Biochemist: This site on a putative endonuclease from Bacteroidota mixes aromatic and aliphatic side chains with charges of both signs. How does an antibody Fv cover the greasy parts without stranding the charges?

Target: MKEYYVYILKCKDGSYYTGITNDMDRRLWEHREGINVKCYTYRRRPVELVYFETFIDVNQAIAFEKQVKGGQEKESSYY

Starting Fv: VH: EVQLQQSGTVLARPGASVKMSCEASGYTSTFYIMHWVKQRPGQGLEWIGAIMARSGKTSYIQKFKGKAKLTAVTSTTSVYMELSSLTNEDSAVYYCTLYDLRNSRDYWGQGTLVTVSA VL: EIVLTQSPVTLSVTPGDSVSLSCRASRDIYENLHWFQQTSHESPRLLIKYAYVLESGIPSRFSGSGSGTDFTLSINSVETEDFGMYFCQQFDNYIATFGGGTKLEIK

This is the structural model for those sequences.
Amino acid sequence: MKEYYVYILKCKDGSYYTGITNDMDRRLWEHREGINVKCYTYRRRPVELVYFETFIDVNQAIAFEKQVKGGQEKESSYY
Amino acid sequence: EVQLQQSGTVLARPGASVKMSCEASGYTSTFYIMHWVKQRPGQGLEWIGAIMARSGKTSYIQKFKGKAKLTAVTSTTSVYMELSSLTNEDSAVYYCTLYDLRNSRDYWGQGTLVTVSA
Amino acid sequence: EIVLTQSPVTLSVTPGDSVSLSCRASRDIYENLHWFQQTSHESPRLLIKYAYVLESGIPSRFSGSGSGTDFTLSINSVETEDFGMYFCQQFDNYIATFGGGTKLEIK
Repeated sequence: MKEYYVYILKCKDGSYYTGITNDMDRRLWEHREGINVKCYTYRRRPVELVYFETFIDVNQAIAFEKQVKGGQEKESSYY
Repeated sequence: EVQLQQSGTVLARPGASVKMSCEASGYTSTFYIMHWVKQRPGQGLEWIGAIMARSGKTSYIQKFKGKAKLTAVTSTTSVYMELSSLTNEDSAVYYCTLYDLRNSRDYWGQGTLVTVSA
Repeated sequence: EIVLTQSPVTLSVTPGDSVSLSCRASRDIYENLHWFQQTSHESPRLLIKYAYVLESGIPSRFSGSGSGTDFTLSINSVETEDFGMYFCQQFDNYIATFGGGTKLEIK
């Protein structure tokens, strides 16, 4: 059974990042360690997990992520 | 307050295996990575590998692939490291360290001394 | 695997001196370098992460700088509790490595 997560990180500069993943501990570790230097969070570390929601249905997770990002930059919220 | 408790001193013979433990008390999340670090007497720190507590996925530095095996028990926040085919080079203190993925805090255990002798 | 080379191997100083410790990476690691202190056979503790971010509870006399391959840990006015070993660490592609360490000792 696969689980999907929509999560929100609070960045060092007070901004927020919303993401979607099927592997929460890996993705959180990647944010922490700066695996992708082009990621929004890279130069805004350390980050803090302030919210997450779990889904079994990937389409519900995607729909929820879009809803959460309704007032945010659309390009930063793509899958 | 989060504290990491490691298992006690091990005396072992060459060729044997040892399994040591690291348990987090005062910690209730599954969003953490447990890292393991080796330190021989009077020497520096060597990173061994890590295990993601939630998924059980592991990463090892090349030197320790096949030498170290990490496992986790999520119900008790316990992580284990097994070292196989022991030699004198494995005589060291082994530290576990918990990387809290929620808040980016780190915690270190007190170390486990392993002594390998004939 | 990325090699971190620390220098000097040993640094002998008097309390009150200001010092700099070097860590050089075998390839570009951007700002993904961390500094640890280890005193008196105790467990290491994190001082600085991401090259320059001071860990909570660490005195402000410690600072870090650098990017890419060359990194520096600075201690402004060394205190007696600062003597011990200092290690840099990097993390890349799910694998970490440590430098060989610098021993800070009393002159």

Structural biologist: We can follow that swap by swap, numbering each chain sequentially and calling the best design so far the template. Every structure and outcome here is computed, with no experimental confirmation.

Biochemist: First comes VL Y30S/N32D. Y30 rests on target V37, and N32 hydrogen-bonds to target R45 and the G34 backbone. Is binding preserved, improved or reduced?

Structural biologist: Reduced, in the prediction. D32 forms a salt bridge with R45, but the V37 and G34 contacts go, and VL E31 releases target Y42. The new charge pair apparently cannot repay that loosened grip.

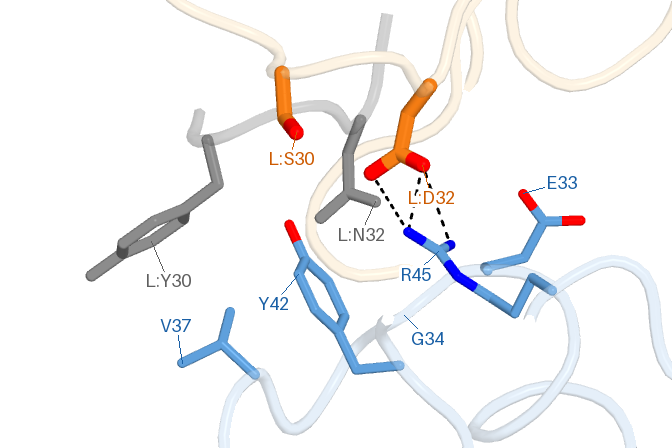
VL N32D/Y30S near target E33, G34, V37, Y42 and R45, with old side chains gray, new ones orange and target residues blue. These views use one predicted model apiece and draw its polar contacts as dashes; the description keeps to bonds found in a majority of the models.

Biochemist: VL K49 lies against target P46, while VL Y94 covers R26, W29 and E30, hydrogen-bonding to the last. Does K49N/Y94D improve affinity?

Structural biologist: No, predicted affinity drops. N49 finds a hydrogen bond to target R32, but D94 only grazes W29. Trading a ring for a carboxylate near acidic E30 may be the cost.

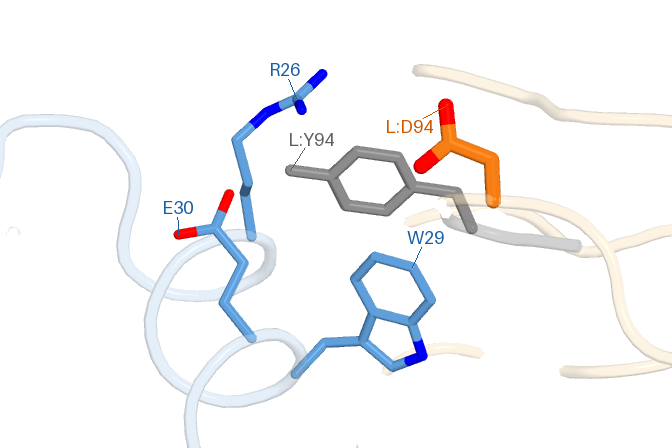
VL Y94D beside target R26, W29 and E30.

Biochemist: VH K57 pairs with target D23, and VH Y99 leans on R32. Does VH K57T/Y99F with VL Y94F sacrifice binding strength?

Structural biologist: Yes, predicted strength falls sharply, and no reliable binding arrangement emerges. The swaps remove a charge and the tyrosine hydroxyls, but I cannot apportion blame.

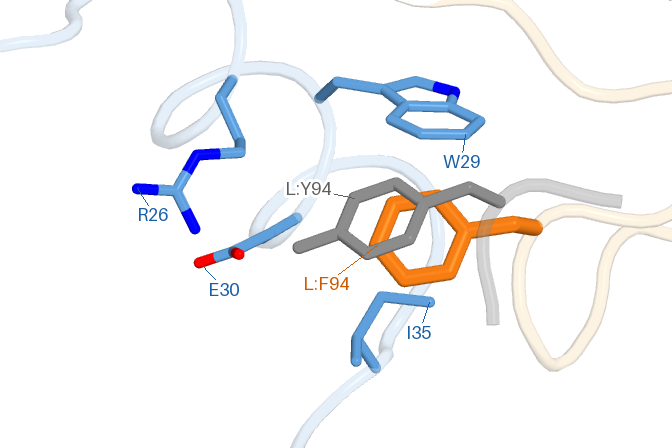
VL Y94F with target R26, W29, E30 and I35.

Biochemist: Is VL K49Y alone, at the framework position touching target P46, a gain or a loss?

Structural biologist: Seemingly neither; a computed wash, so the template stays. Tyrosine also meets P46, suggesting that lysine's charge is dispensable.

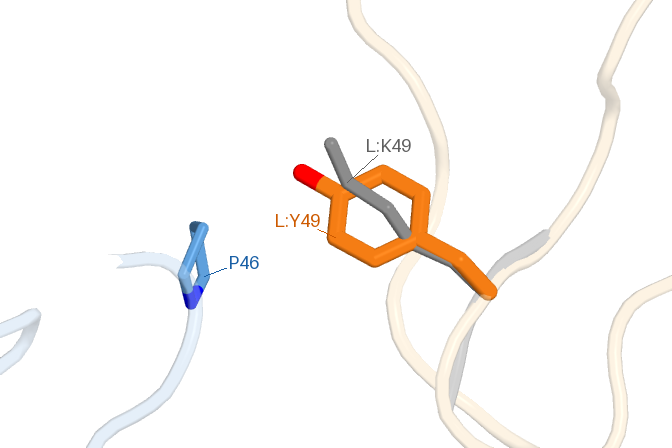
VL K49Y next to target P46.

Biochemist: VH A53 brushes target D25, VH D106 pairs with R32, and VL Y50 lies over R45 and P46 while hydrogen-bonding to the R32 backbone. Does VH A53S/D106R with VL Y50K give the target a stronger partner?

Structural biologist: No, a far weaker one is predicted, with no dependable pose. Placing positive charges opposite the target's arginines plausibly causes repulsion.

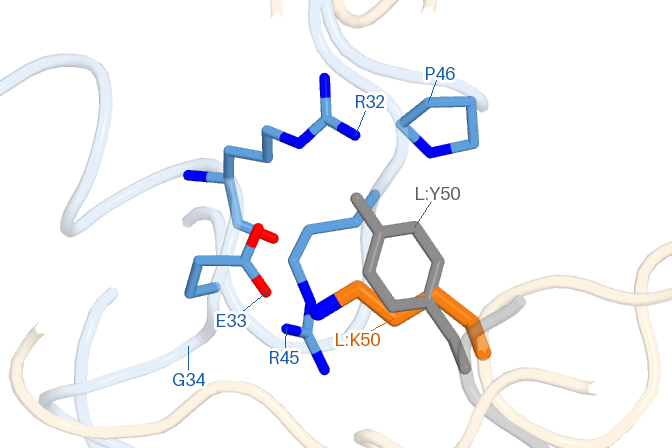
VL Y50K, laid onto the earlier design's pose, with target R32, E33, G34, R45 and P46.

Biochemist: VH A53W/K57R with VL Y30L alters the residues facing target D25, D23 and V37, respectively. What happens to binding?

Structural biologist: Predicted binding is reduced. R57 keeps its salt bridge and L30 reaches V37 and Y42, but W53 finds no lasting contact, and VH D106 loses target R32. The extra bulk may shift the fit.

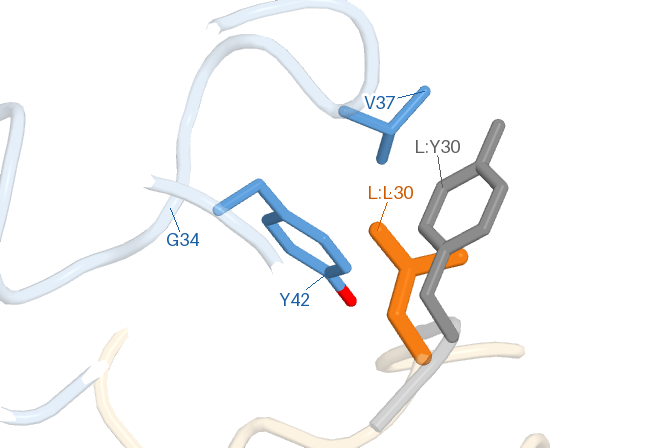
VL Y30L near target G34, V37 and Y42.

Biochemist: Does VH Y99Q, replacing the ring against target R32, improve affinity?

Structural biologist: Yes, predicted affinity improves, and this becomes the template. Glutamine still touches R32 and adds hydrogen bonds to target W29 and E33. A slimmer amide probably suits this polar spot better than a ring.

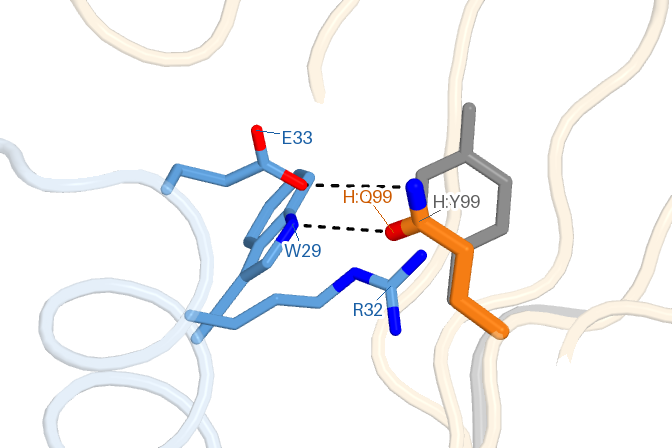
VH Y99Q among target W29, R32 and E33.

Biochemist: VH N103 only skims target V47 and E48. Does N103T sacrifice strength?

Structural biologist: No, modelled strength is preserved, but the swap is not carried forward. Threonine is equally peripheral, which probably explains the indifference.

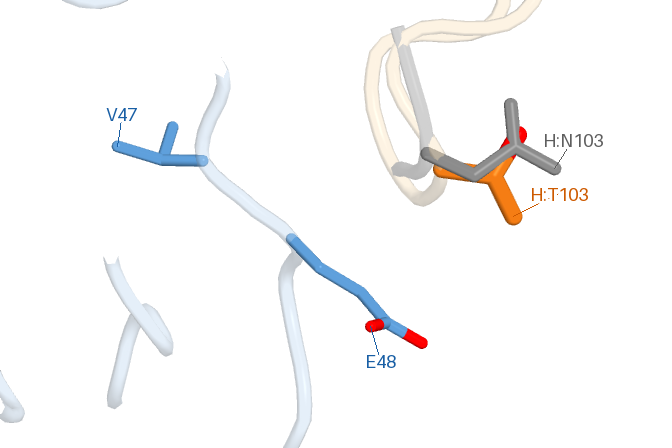
VH N103T near target V47 and E48.

Biochemist: VH M52 spans target D25, R26 and W29, and VL K49 still meets P46. Is VH M52I with VL K49W a gain or a loss?

Structural biologist: Seemingly a gain in the prediction, and both enter the template. I52 keeps D25 and W29, W49 lies against P46, and VH R54 exchanges a backbone hydrogen bond for a salt bridge with D25. Tighter packing could be responsible, though neither swap is tested alone.

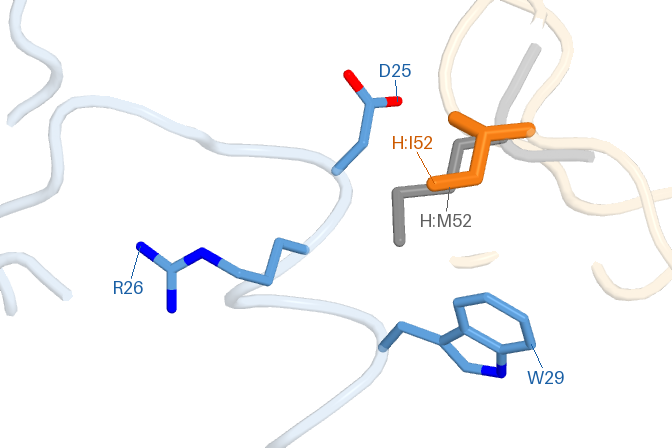
VH M52I beside target D25, R26 and W29.

Biochemist: VH I33 touches target W29, VH R54 engages Y5 and D25, and VL Y30 covers V37. Does VH I33Y/R54K with VL Y30T make a stronger partner?

Structural biologist: No, a much weaker one is expected, and the complex has no trustworthy arrangement. Tyrosine might crowd W29, and lysine lacks arginine's broad hydrogen-bonding head, but those are guesses.

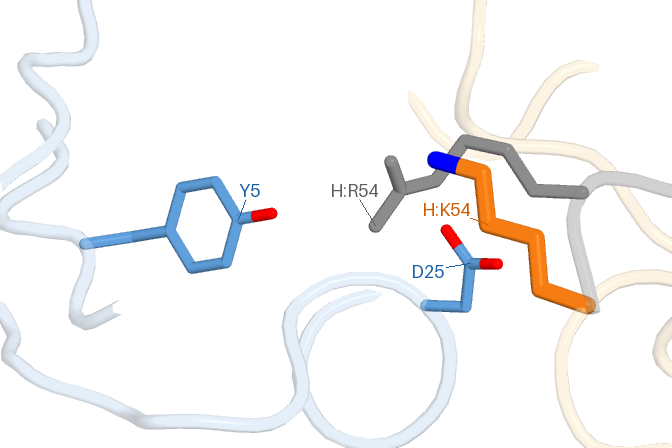
VH R54K with target Y5 and D25.

Biochemist: Next is VH D106E with VL Y50W/Y94N. D106 and Y50 hold target R32, and Y94 holds W29 and E30. Is binding preserved, improved or reduced?

Structural biologist: Greatly reduced, as computed. E106 and W50 keep their bonds to R32, but N94 loses E30, and VL W49 leaves target P46. Neighboring tryptophans may compete for room, although the contacts hardly explain so large a drop.

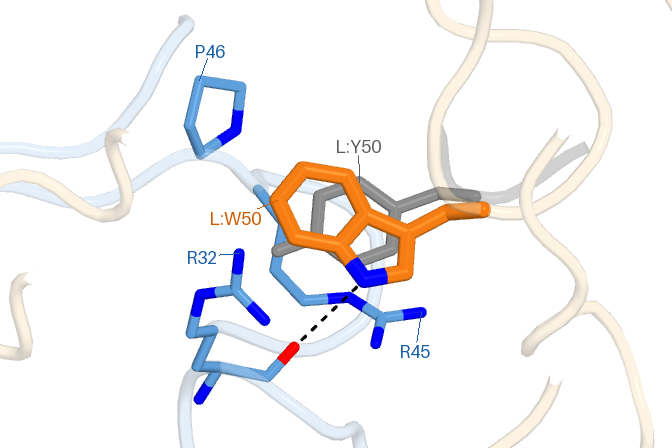
VL Y50W against target R32, R45 and P46.

Biochemist: VH L101 nestles among target D25, L28 and W29, VL Y50 bonds to the R32 backbone, and VL V53 touches K12. Does VH L101H with VL Y50F/V53S improve affinity?

Structural biologist: No, predicted affinity drops steeply. H101 gains a hydrogen bond to the W29 backbone but leaves D25, F50 loses the bond to R32, and S53 scarcely reaches K12. Polar histidine may be ill suited to leucine's greasy niche.

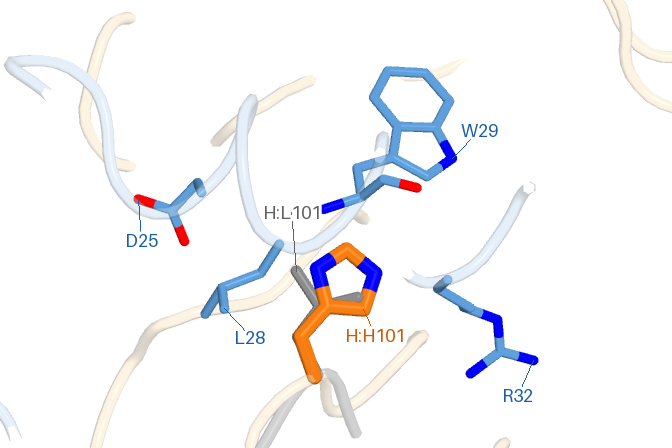
VH L101H among target D25, L28, W29 and R32.

Biochemist: VH I33L with VL Y50T changes the residue on target W29 and the ring over R45 and P46. Is strength sacrificed?

Structural biologist: Yes, in the model. L33 still meets W29, but T50 retains only R45. Losing P46 and the R32 hydrogen bond is the likelier cause.

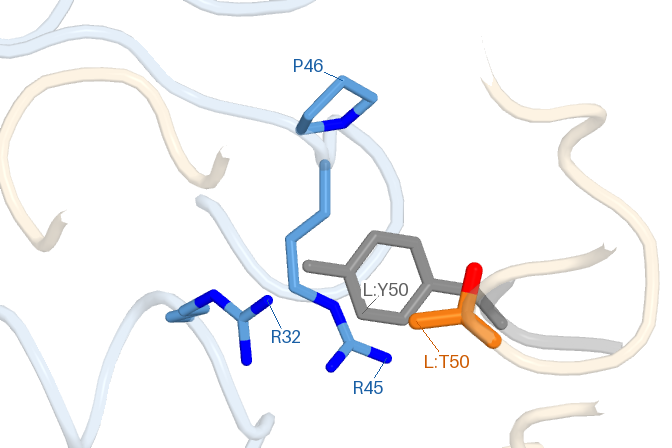
VL Y50T near target R32, R45 and P46.

Biochemist: VH R102 bonds backbone to backbone with target L49, VH D106 pairs with R32, and VL Y30 rests on V37. Is VH R102K/D106A with VL Y30F a gain or a loss?

Structural biologist: Seemingly a loss, as predicted. K102 and F30 preserve their contacts, whereas alanine cannot pair with R32, making that missing salt bridge my main suspect.

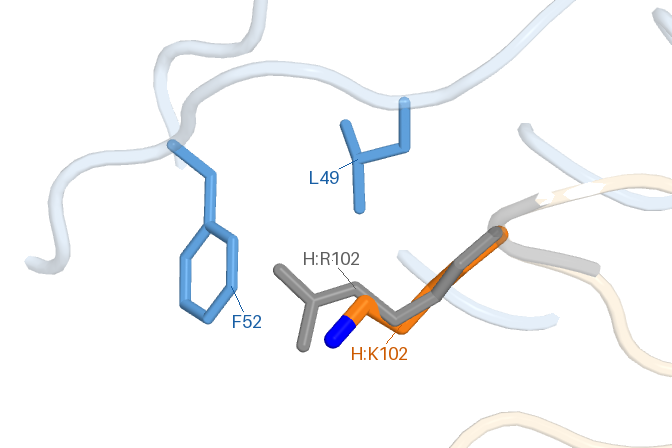
VH R102K beside target L49 and F52.

Biochemist: VH I33 touches target W29, VH Q99 bonds to W29 and leans on R32, and VH N103 skims V47 and E48. Does I33V/Q99N/N103T give a stronger partner?

Structural biologist: Yes, a stronger one is predicted, and it becomes the template. V33 keeps W29, T103 stays peripheral, and N99 keeps R32 but drops the W29 hydrogen bond, so that bond appears dispensable. Shorter side chains may fit more comfortably, though the contacts don't establish why.

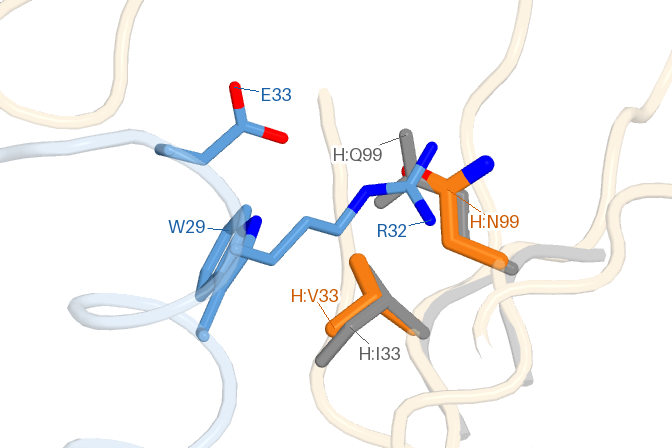
VH Q99N/I33V with target W29, R32 and E33.

Biochemist: Which design is best overall?

Structural biologist: That last one, carrying VH I33V/M52I/Y99N/N103T and VL K49W. Its interface is confidently modelled, and its predicted binding far exceeds the starting Fv's.

Final Fv: VH: EVQLQQSGTVLARPGASVKMSCEASGYTSTFYVMHWVKQRPGQGLEWIGAIIARSGKTSYIQKFKGKAKLTAVTSTTSVYMELSSLTNEDSAVYYCTLNDLRTSRDYWGQGTLVTVSA VL: EIVLTQSPVTLSVTPGDSVSLSCRASRDIYENLHWFQQTSHESPRLLIWYAYVLESGIPSRFSGSGSGTDFTLSINSVETEDFGMYFCQQFDNYIATFGGGTKLEIK

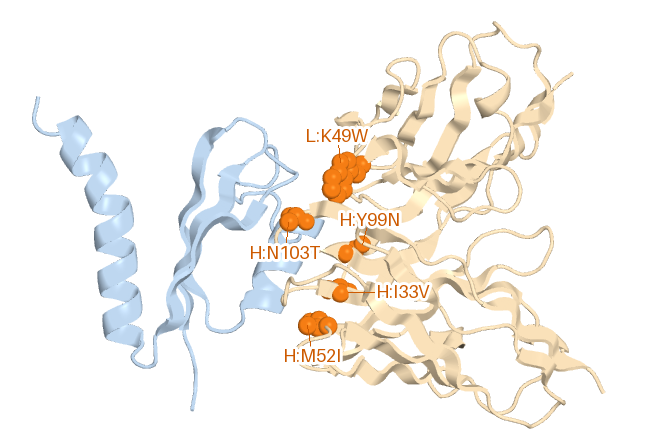
The whole final complex, with the target pale blue, the binder pale orange and side chains that differ from the start as orange spheres.

Biochemist: What does this target want from a binder?

Structural biologist: The predictions favor surrounding target W29 with compact aliphatic residues at VH 33, 52 and 101 and aromatics at VL 91 and 94, while VH F31 covers the patch around target L28 and L49. They favor a small amide at VH 99, and complementary charges: VH R54 and K57 opposite target D25 and D23, and VH D106 opposite R32. VL 50 and 94 seem best as tyrosines, which both pack and hydrogen-bond, and VL W49 fits over target P46.

They argue against positive charge facing the target's arginines, stripping those tyrosines of ring or hydroxyl, shrinking VL Y30, and adding bulk at VH 33 or 53. Those warnings come from combined swaps, so each remains an inference.